Side-chain substitutions in a minibinder against a Streptomyces DUF3515 family protein

The starting design was an 80-residue minibinder that lay against a DUF3515 family protein from Streptomyces, using a strand, a helix and the loop leading into that helix. All structures and binding changes here came from a computer model judging predicted interfaces, not from measurements.

Target: MGGTADARPEPDPSGEEARHCRALHVALPDVVNGAKRRAGGRGSEFSASWGRPSVVLRCGVGRPLVAAEGHKSYDPYAPTVEIDDVEWLLEPQRDGSVRCTTSKRRAWVEVTVPKEYMGEAGGISLLTDLADAVKKTVPFGYI

Starting design: DPADRNYLYRVTARNPAGRAATVVLTRAEAEELRREMGPEGVEITRLDIPAPPEEEMPYRETYLDLLLAFLLGARRRRRR

Modelled complex:
Amino acid sequence: MGGTADARPEPDPSGEEARHCRALHVALPDVVNGAKRRAGGRGSEFSASWGRPSVVLRCGVGRPLVAAEGHKSYDPYAPTVEIDDVEWLLEPQRDGSVRCTTSKRRAWVEVTVPKEYMGEAGGISLLTDLADAVKKTVPFGYI
Amino acid sequence: DPADRNYLYRVTARNPAGRAATVVLTRAEAEELRREMGPEGVEITRLDIPAPPEEEMPYRETYLDLLLAFLLGARRRRRR
């Protein structure tokens, strides 16, 4: 596949998290960072993408290992940013993209921002375009 | 306080569109952000959290670049 090269299987959340992720999918905007939402493929109720190269959202991805207390990769100092009342754990990737995962919400929503959108393109500022959808559908809380 | 360098700080700043970012930074990072945003451009609170050794905080330069791009917008594009 292209863009962020996400070869991982589609997320497969269950229970309450799946309900939040499905509601999020319906609430997601048609435009992020000025780019149109791409048509979804098979089984896309837990993922969405915008533009080319794509900003990719995946809901129900599971707790990042850097946020998993008790795991050897746990990092209580992993960088986070709160934008419009949505807190994101930021994980710069080796390829220059940034993986942003919600914190303190009842679903693990991951947004990967490709390197092409960094710098003058505003980088993680595009998360402001997703904040309302996340707040409306993924309540504050711990899972 | 001579121990201030050993703590992390919560910093809130706003981009030109008025959107706030709240982040946790080292003292050196908070001072750099304050320098870039001006003294009235940031709110800084010391946390009662020890700053870890630098080798335990990878990607900090990348993180600061992302943050500054968010906070400064077009102005950062014109600076080196």

In the binder's second strand, Thr22 paired backbones with target Glu82, and Arg19 formed a salt bridge with target Asp84. The binder's third helix set Tyr63, Leu66 and Phe70 against a largely hydrophobic surface that included target Leu90, Val98 and Ile83. Each candidate was built on the running best and compared with it.

The first candidate carried A69E in the third helix, where alanine had only grazed target Gly119. It outperformed the starting design in silico and became the running best. The glutamate packed against target Met118 and Gly119 and hydrogen-bonded to the Gly119 backbone. Glycine-rich loops leave their backbone accessible, which probably suited a longer, polar side chain.

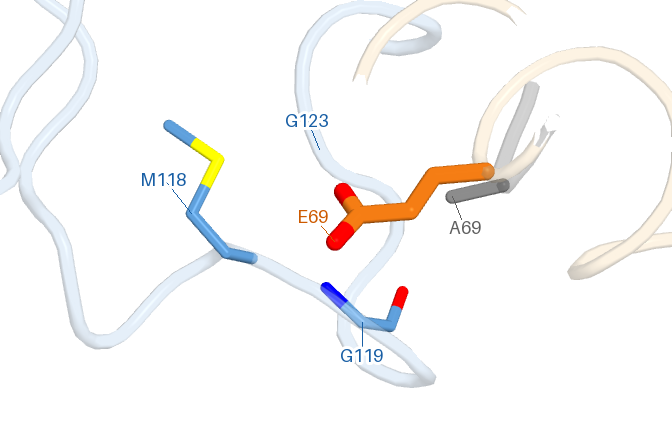
A69E beside target Met118, Gly119 and Gly123, with the old side chain gray, the new one orange and target residues blue. Each close-up shows one of several predicted models, with close polar atoms joined by dashes; the text follows the consensus of the predictions, so the two can differ.

Next came R19T, A21F, P52K and R60M. Binder Arg19 had held target Asp84 and Thr128, Pro52 had rested on target Tyr77, and Ala21 and Arg60 had made only glancing contacts. This candidate scored below the running best. Phe21 reached target Pro79, Val81 and Leu90, but the salt bridge vanished and the binder shifted, with its residue 20 replacing 22 as the partner of target Glu82. The slipped strand pairing may have outweighed the new packing.

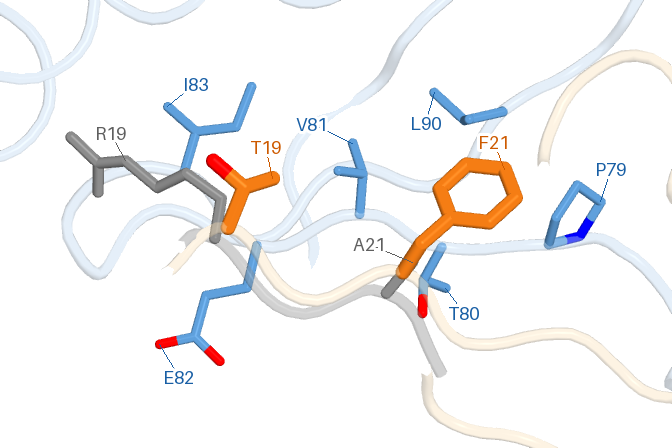
A21F and R19T near target Pro79, Val81, Glu82 and Leu90, with the old binder laid onto the new pose.

A20N changed a strand alanine that brushed target residues 82 to 84, while P52I replaced the loop proline on target Tyr77. The pair was predicted to be harmful. Ile52 kept its contact, but Asn20 took over the pairing with target Glu82, and binder Arg19 lost its salt bridge. Altered strand pairing was again a plausible cause.

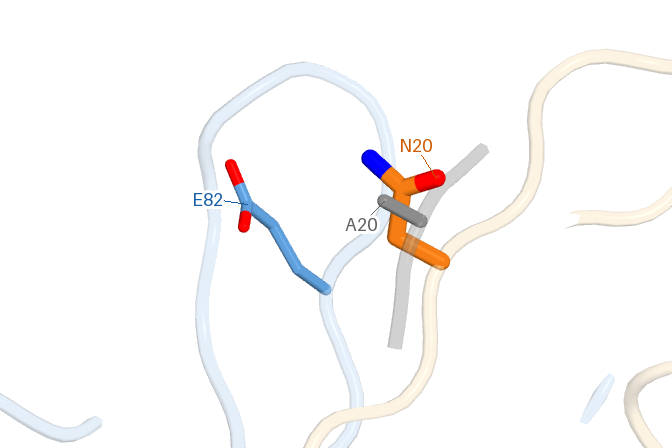
A20N beside target Glu82, with the old binder laid onto the new pose.

A21G and R60E, both at lightly touching positions, accompanied Y63H. The binder's tyrosine had packed on target Pro79, Thr80 and Leu90 and hydrogen-bonded to the Thr80 backbone. The candidate underperformed in silico. His63 retained only Pro79, the pose moved and the salt bridge broke. A smaller, more polar ring probably covered this patch less well, although glycine could also have loosened the strand.

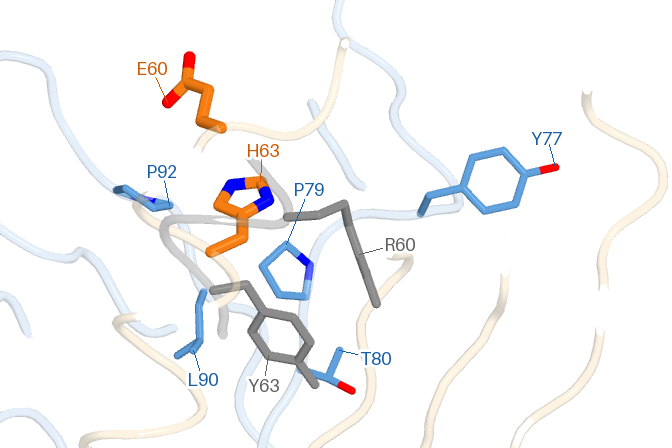
Y63H and R60E near target Tyr77, Pro79, Thr80 and Leu90.

R19H replaced the arginine bridging to target Asp84, and E56L replaced a loop glutamate that skimmed target Asp75 and Tyr77. Together they were expected to enhance affinity, and both were kept. His19 hydrogen-bonded to Asp84 and packed on it and target Thr128, while binder Ala20 gained backbone hydrogen bonds to Asp84. Leu56 settled against Tyr77. Longer strand pairing, hydrophobic contact with the ring, or both could explain the gain.

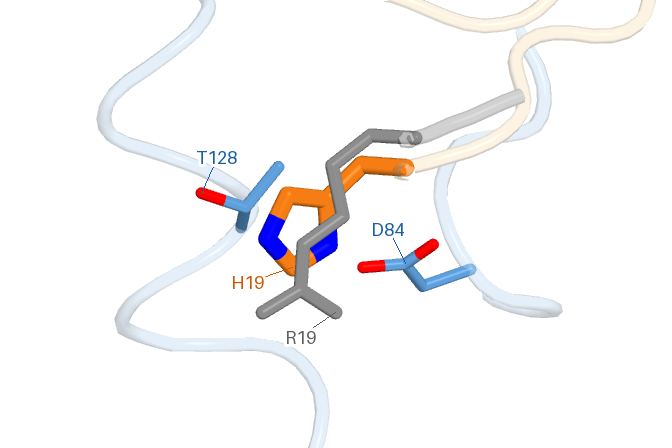
R19H beside target Asp84 and Thr128.

Binder Phe70, lying across target Ile83, Ile124, Ser125 and Thr128, was changed by F70L, along with R80D at the free tail. The result scored far below the running best. Leu70 packed only on target Gly123, and hydrogen bonds from binder His19 and Ala20 to target Asp84 were lost. Since residue 80 made no lasting contact in either form, losing the broad ring was the likelier cause.

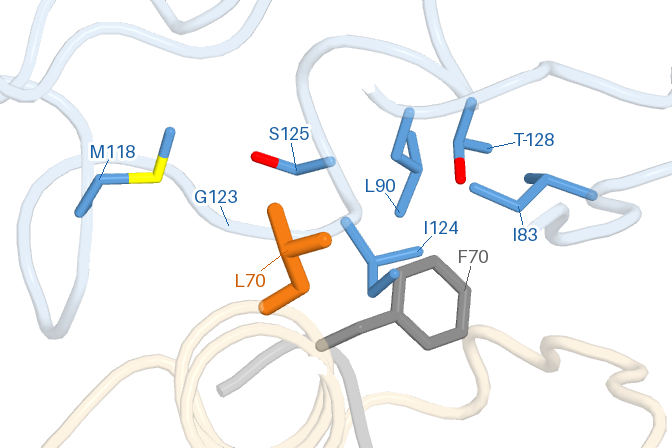
F70L among target Ile83, Gly123, Ile124, Ser125 and Thr128.

F70Y added a hydroxyl to that same ring, and V23I enlarged a strand valine resting on target Val81. The combination was predicted to be very harmful. Tyr70 kept most contacts but lost target Ile124, Ile23 left Val81, and binder Ala20 lost a hydrogen bond. The site may have had little room for a hydroxyl, though the two effects could not be separated.

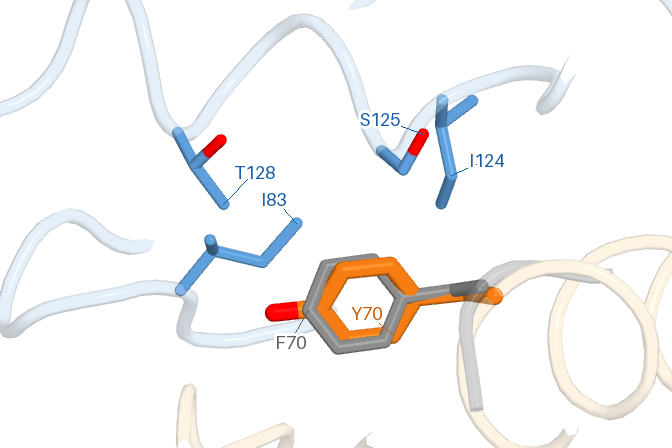
F70Y among target Ile83, Ile124, Ser125 and Thr128.

Another candidate combined A20Q, L56Y, E69I and F70L, at positions that engaged target Asp84, Tyr77, Gly119 and the Ile83 patch, respectively. It underperformed badly in silico. The binder shifted, Gln20 lost the bonds to Asp84, Ile69 could not hydrogen-bond through its side chain, and Leu70 held only target Ile124. Several anchors had apparently weakened at once.

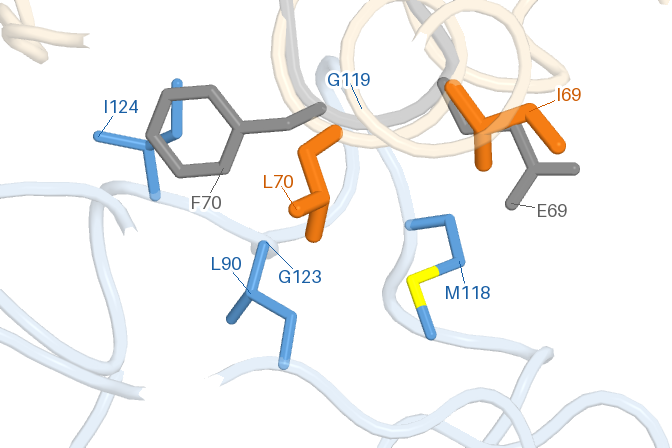
F70L and E69I near target Met118, Gly119 and Ile124, with the old binder laid onto the new pose.

L66K, E69P and R80Y altered the leucine on target Val98 and Ile124, the glutamate bonded to target Gly119, and the free tail. They were expected to reduce affinity sharply. In a shifted pose, Lys66 lay on target Pro92 and Pro69 on target Met118. A charge at a hydrophobic site and a proline within a helix were both likely liabilities.

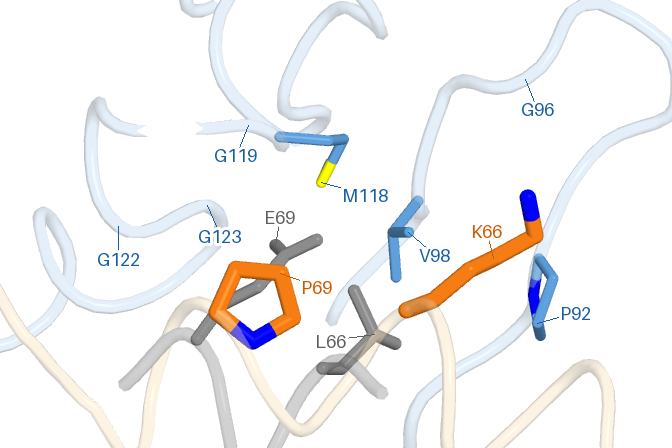
L66K and E69P near target Pro92, Val98, Met118 and Gly119.

L56Y and E69I returned, this time with R60L and R80M. Of the residues replaced, only Leu56, on target Tyr77, and Glu69, on target Gly119, had made firm contacts. The candidate scored well below the running best. Tyr56 stayed on Tyr77, but Ile69 lacked the hydrogen bond, and the pose shifted, taking binder Leu66 off target Val98. Packing alone seemed a poor replacement for the polar contact, though the other substitutions may have contributed.

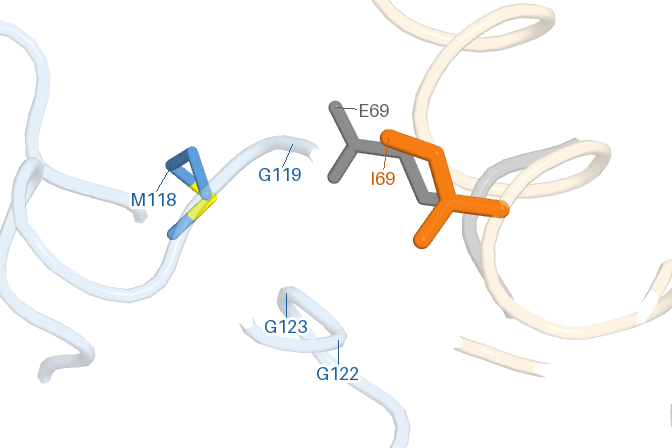
E69I beside target Met118, Gly119, Gly122 and Gly123.

T62V and L66P changed two helix residues, one on target Pro92 and the other on target Val98 and Ile124. In silico, the pair underperformed by a wide margin. Val62 kept its contact, but Pro66 lost Val98 and the binder moved. Proline lacks the backbone NH that a helix needs, making it the likelier culprit.

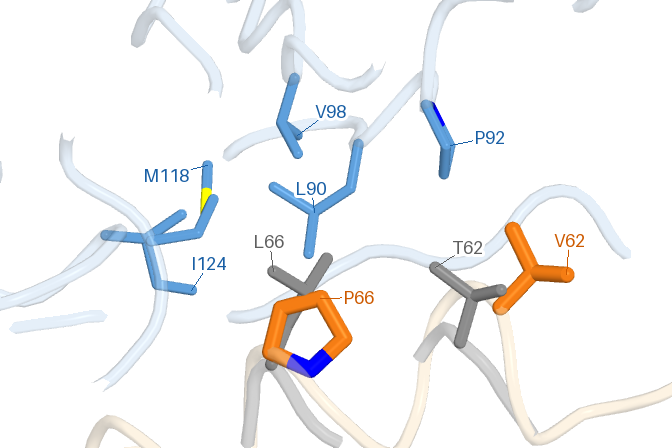
L66P and T62V near target Pro92, Val98 and Ile124.

Y63F removed the hydroxyl bonded to target Thr80. With it came three substitutions in the fourth helix: A74P, next to target Glu120, and R75E and R77F, which had no steady contacts. This set scored above the running best and was carried forward. Phe63 preserved the packing on target Pro79, Thr80 and Leu90, suggesting that the ring mattered more than the hydrogen bond. Binder Arg78 gained a salt bridge with Glu120, and Glu69 packed on target Met118, but no single substitution could be credited.

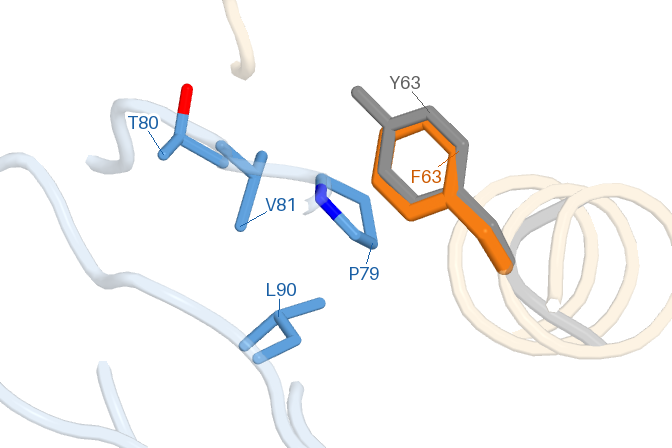
Y63F among target Pro79, Thr80, Val81 and Leu90.

H19K, A20N, V23E and R78N followed, replacing both residues bonded to target Asp84, the valine on target Val81 and the arginine paired with target Glu120. A large reduction in affinity was expected. Lys19 formed a salt bridge with Asp84, but Asn20 lost the backbone bonds and Asn78 scarcely reached Glu120. The new charge pair evidently did not offset the other changes.

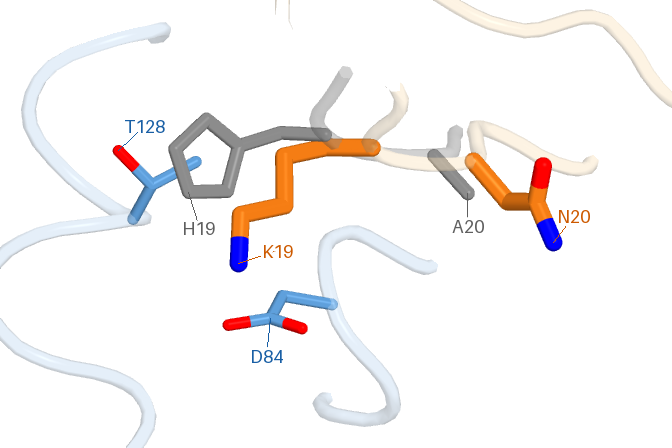
H19K and A20N beside target Asp84 and Thr128.

D1S changed the binder's first residue, which had no stable contact with the target. It was predicted to be harmless but no improvement, and was not kept. The serine likewise stayed clear of the interface.

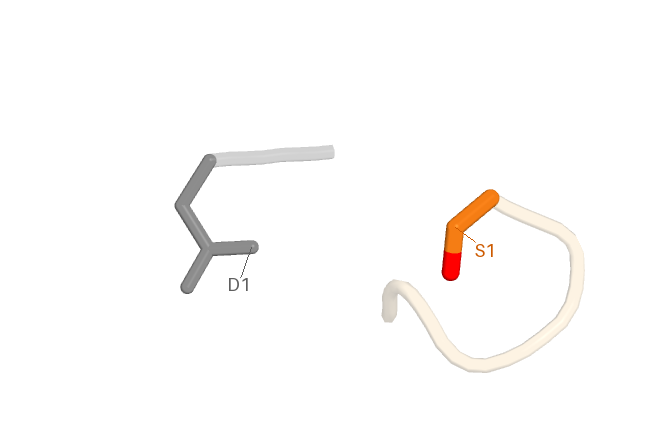
D1S, with the old binder laid onto the new pose and no target residue near enough to draw.

T22V changed the strand residue paired with target Glu82, while L71F and R79Q changed residues without steady contacts. The trio was predicted to be helpful and joined the running best. Val22 kept the backbone pairing. Binder Leu67 took over target Val81 from Val23, and Phe77 reached target Gly119, although Arg78 lost its salt bridge. Valine favors strands, which may have helped, but the contacts did not clearly explain the gain.

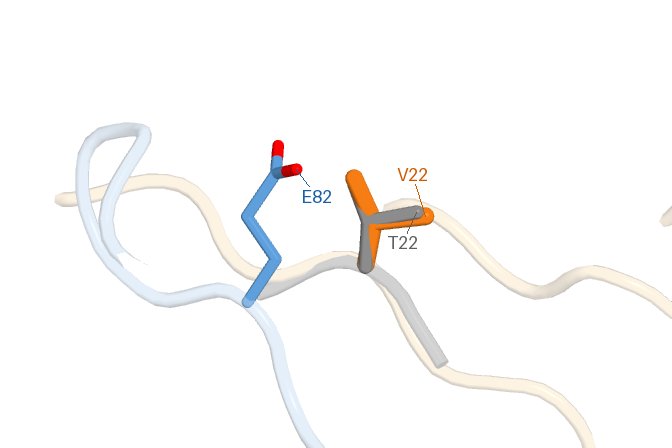
T22V beside target Glu82.

H19Y, L66I and E69L replaced the histidine on target Asp84, the leucine on target Val98, Met118 and Ile124, and the glutamate that now bonded to the backbones of target Gly119, Gly122 and Gly123. The candidate scored below the running best. Tyr19 and binder Ala20 no longer bonded to Asp84, Ile66 lost Met118, and Leu69 packed on the loop without hydrogen bonds. The polar losses at both sites were probably costly.

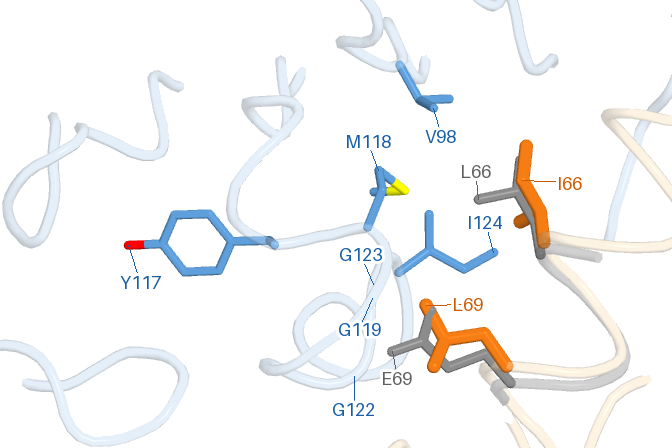
E69L and L66I near target Val98, Met118, Gly119, Gly122 and Ile124.

L56V, L66F and E69Q changed the leucine on target Tyr77, the leucine on target Val98, and the glutamate holding the glycine-rich loop. They scored about level with the running best and were not adopted. Val56 stayed on Tyr77, Phe66 traded target Ile124 for Pro92, and Gln69 retained the hydrogen bond to target Gly119. Each preserved the basic chemistry of its contact, which may explain the tolerance.

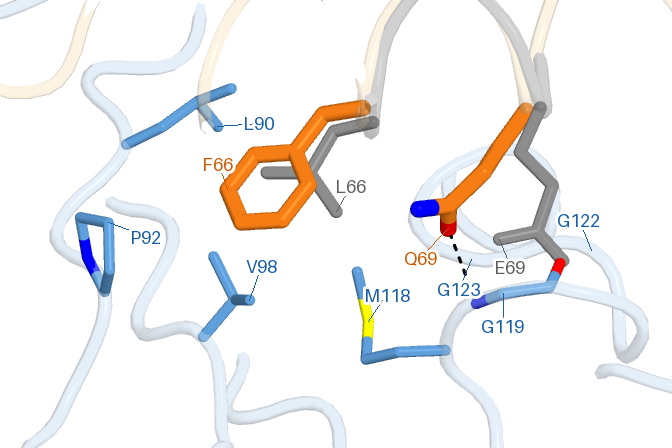
E69Q and L66F near target Pro92, Val98, Met118 and Gly119.

The best design overall carried R19H, T22V, E56L, Y63F, A69E, L71F, A74P, R75E, R77F and R79Q. It far outperformed the starting design in silico, and its interface was predicted with confidence.

Final design: DPADRNYLYRVTARNPAGHAAVVVLTRAEAEELRREMGPEGVEITRLDIPAPPEELMPYRETFLDLLLEFFLGPERFRQR

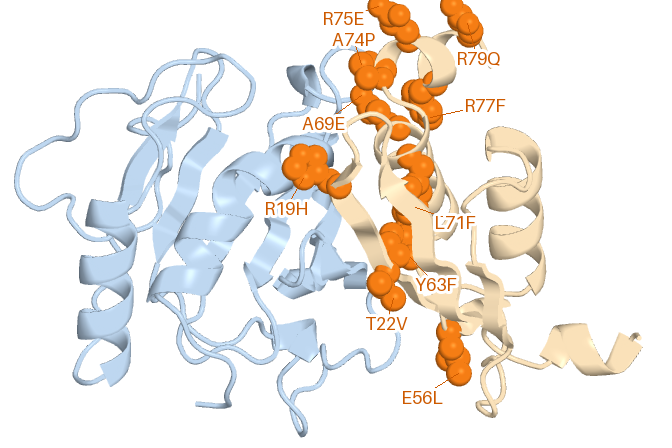
The final complex, with the target pale blue, the binder pale orange and side chains that differ from the start as orange spheres.

For this target, the predictions favored a binder strand paired with target Glu82 and Asp84, with histidine at binder position 19 and alanine at 20. Along the helix, they favored phenylalanine at 63 over target Pro79 and Leu90, leucine or phenylalanine at 66 over target Val98, and phenylalanine at 70 against target Ile83 and Thr128. Binder position 69 suited glutamate, or perhaps glutamine, able to hydrogen-bond to the target's glycine-rich loop, and 56 suited an aliphatic side chain on target Tyr77. The predictions argued against slipped strand pairing, proline within the third helix, lysine at 66, a nonpolar residue at 69, and leucine or tyrosine at 70, although most of these lessons came from substitutions made in combination.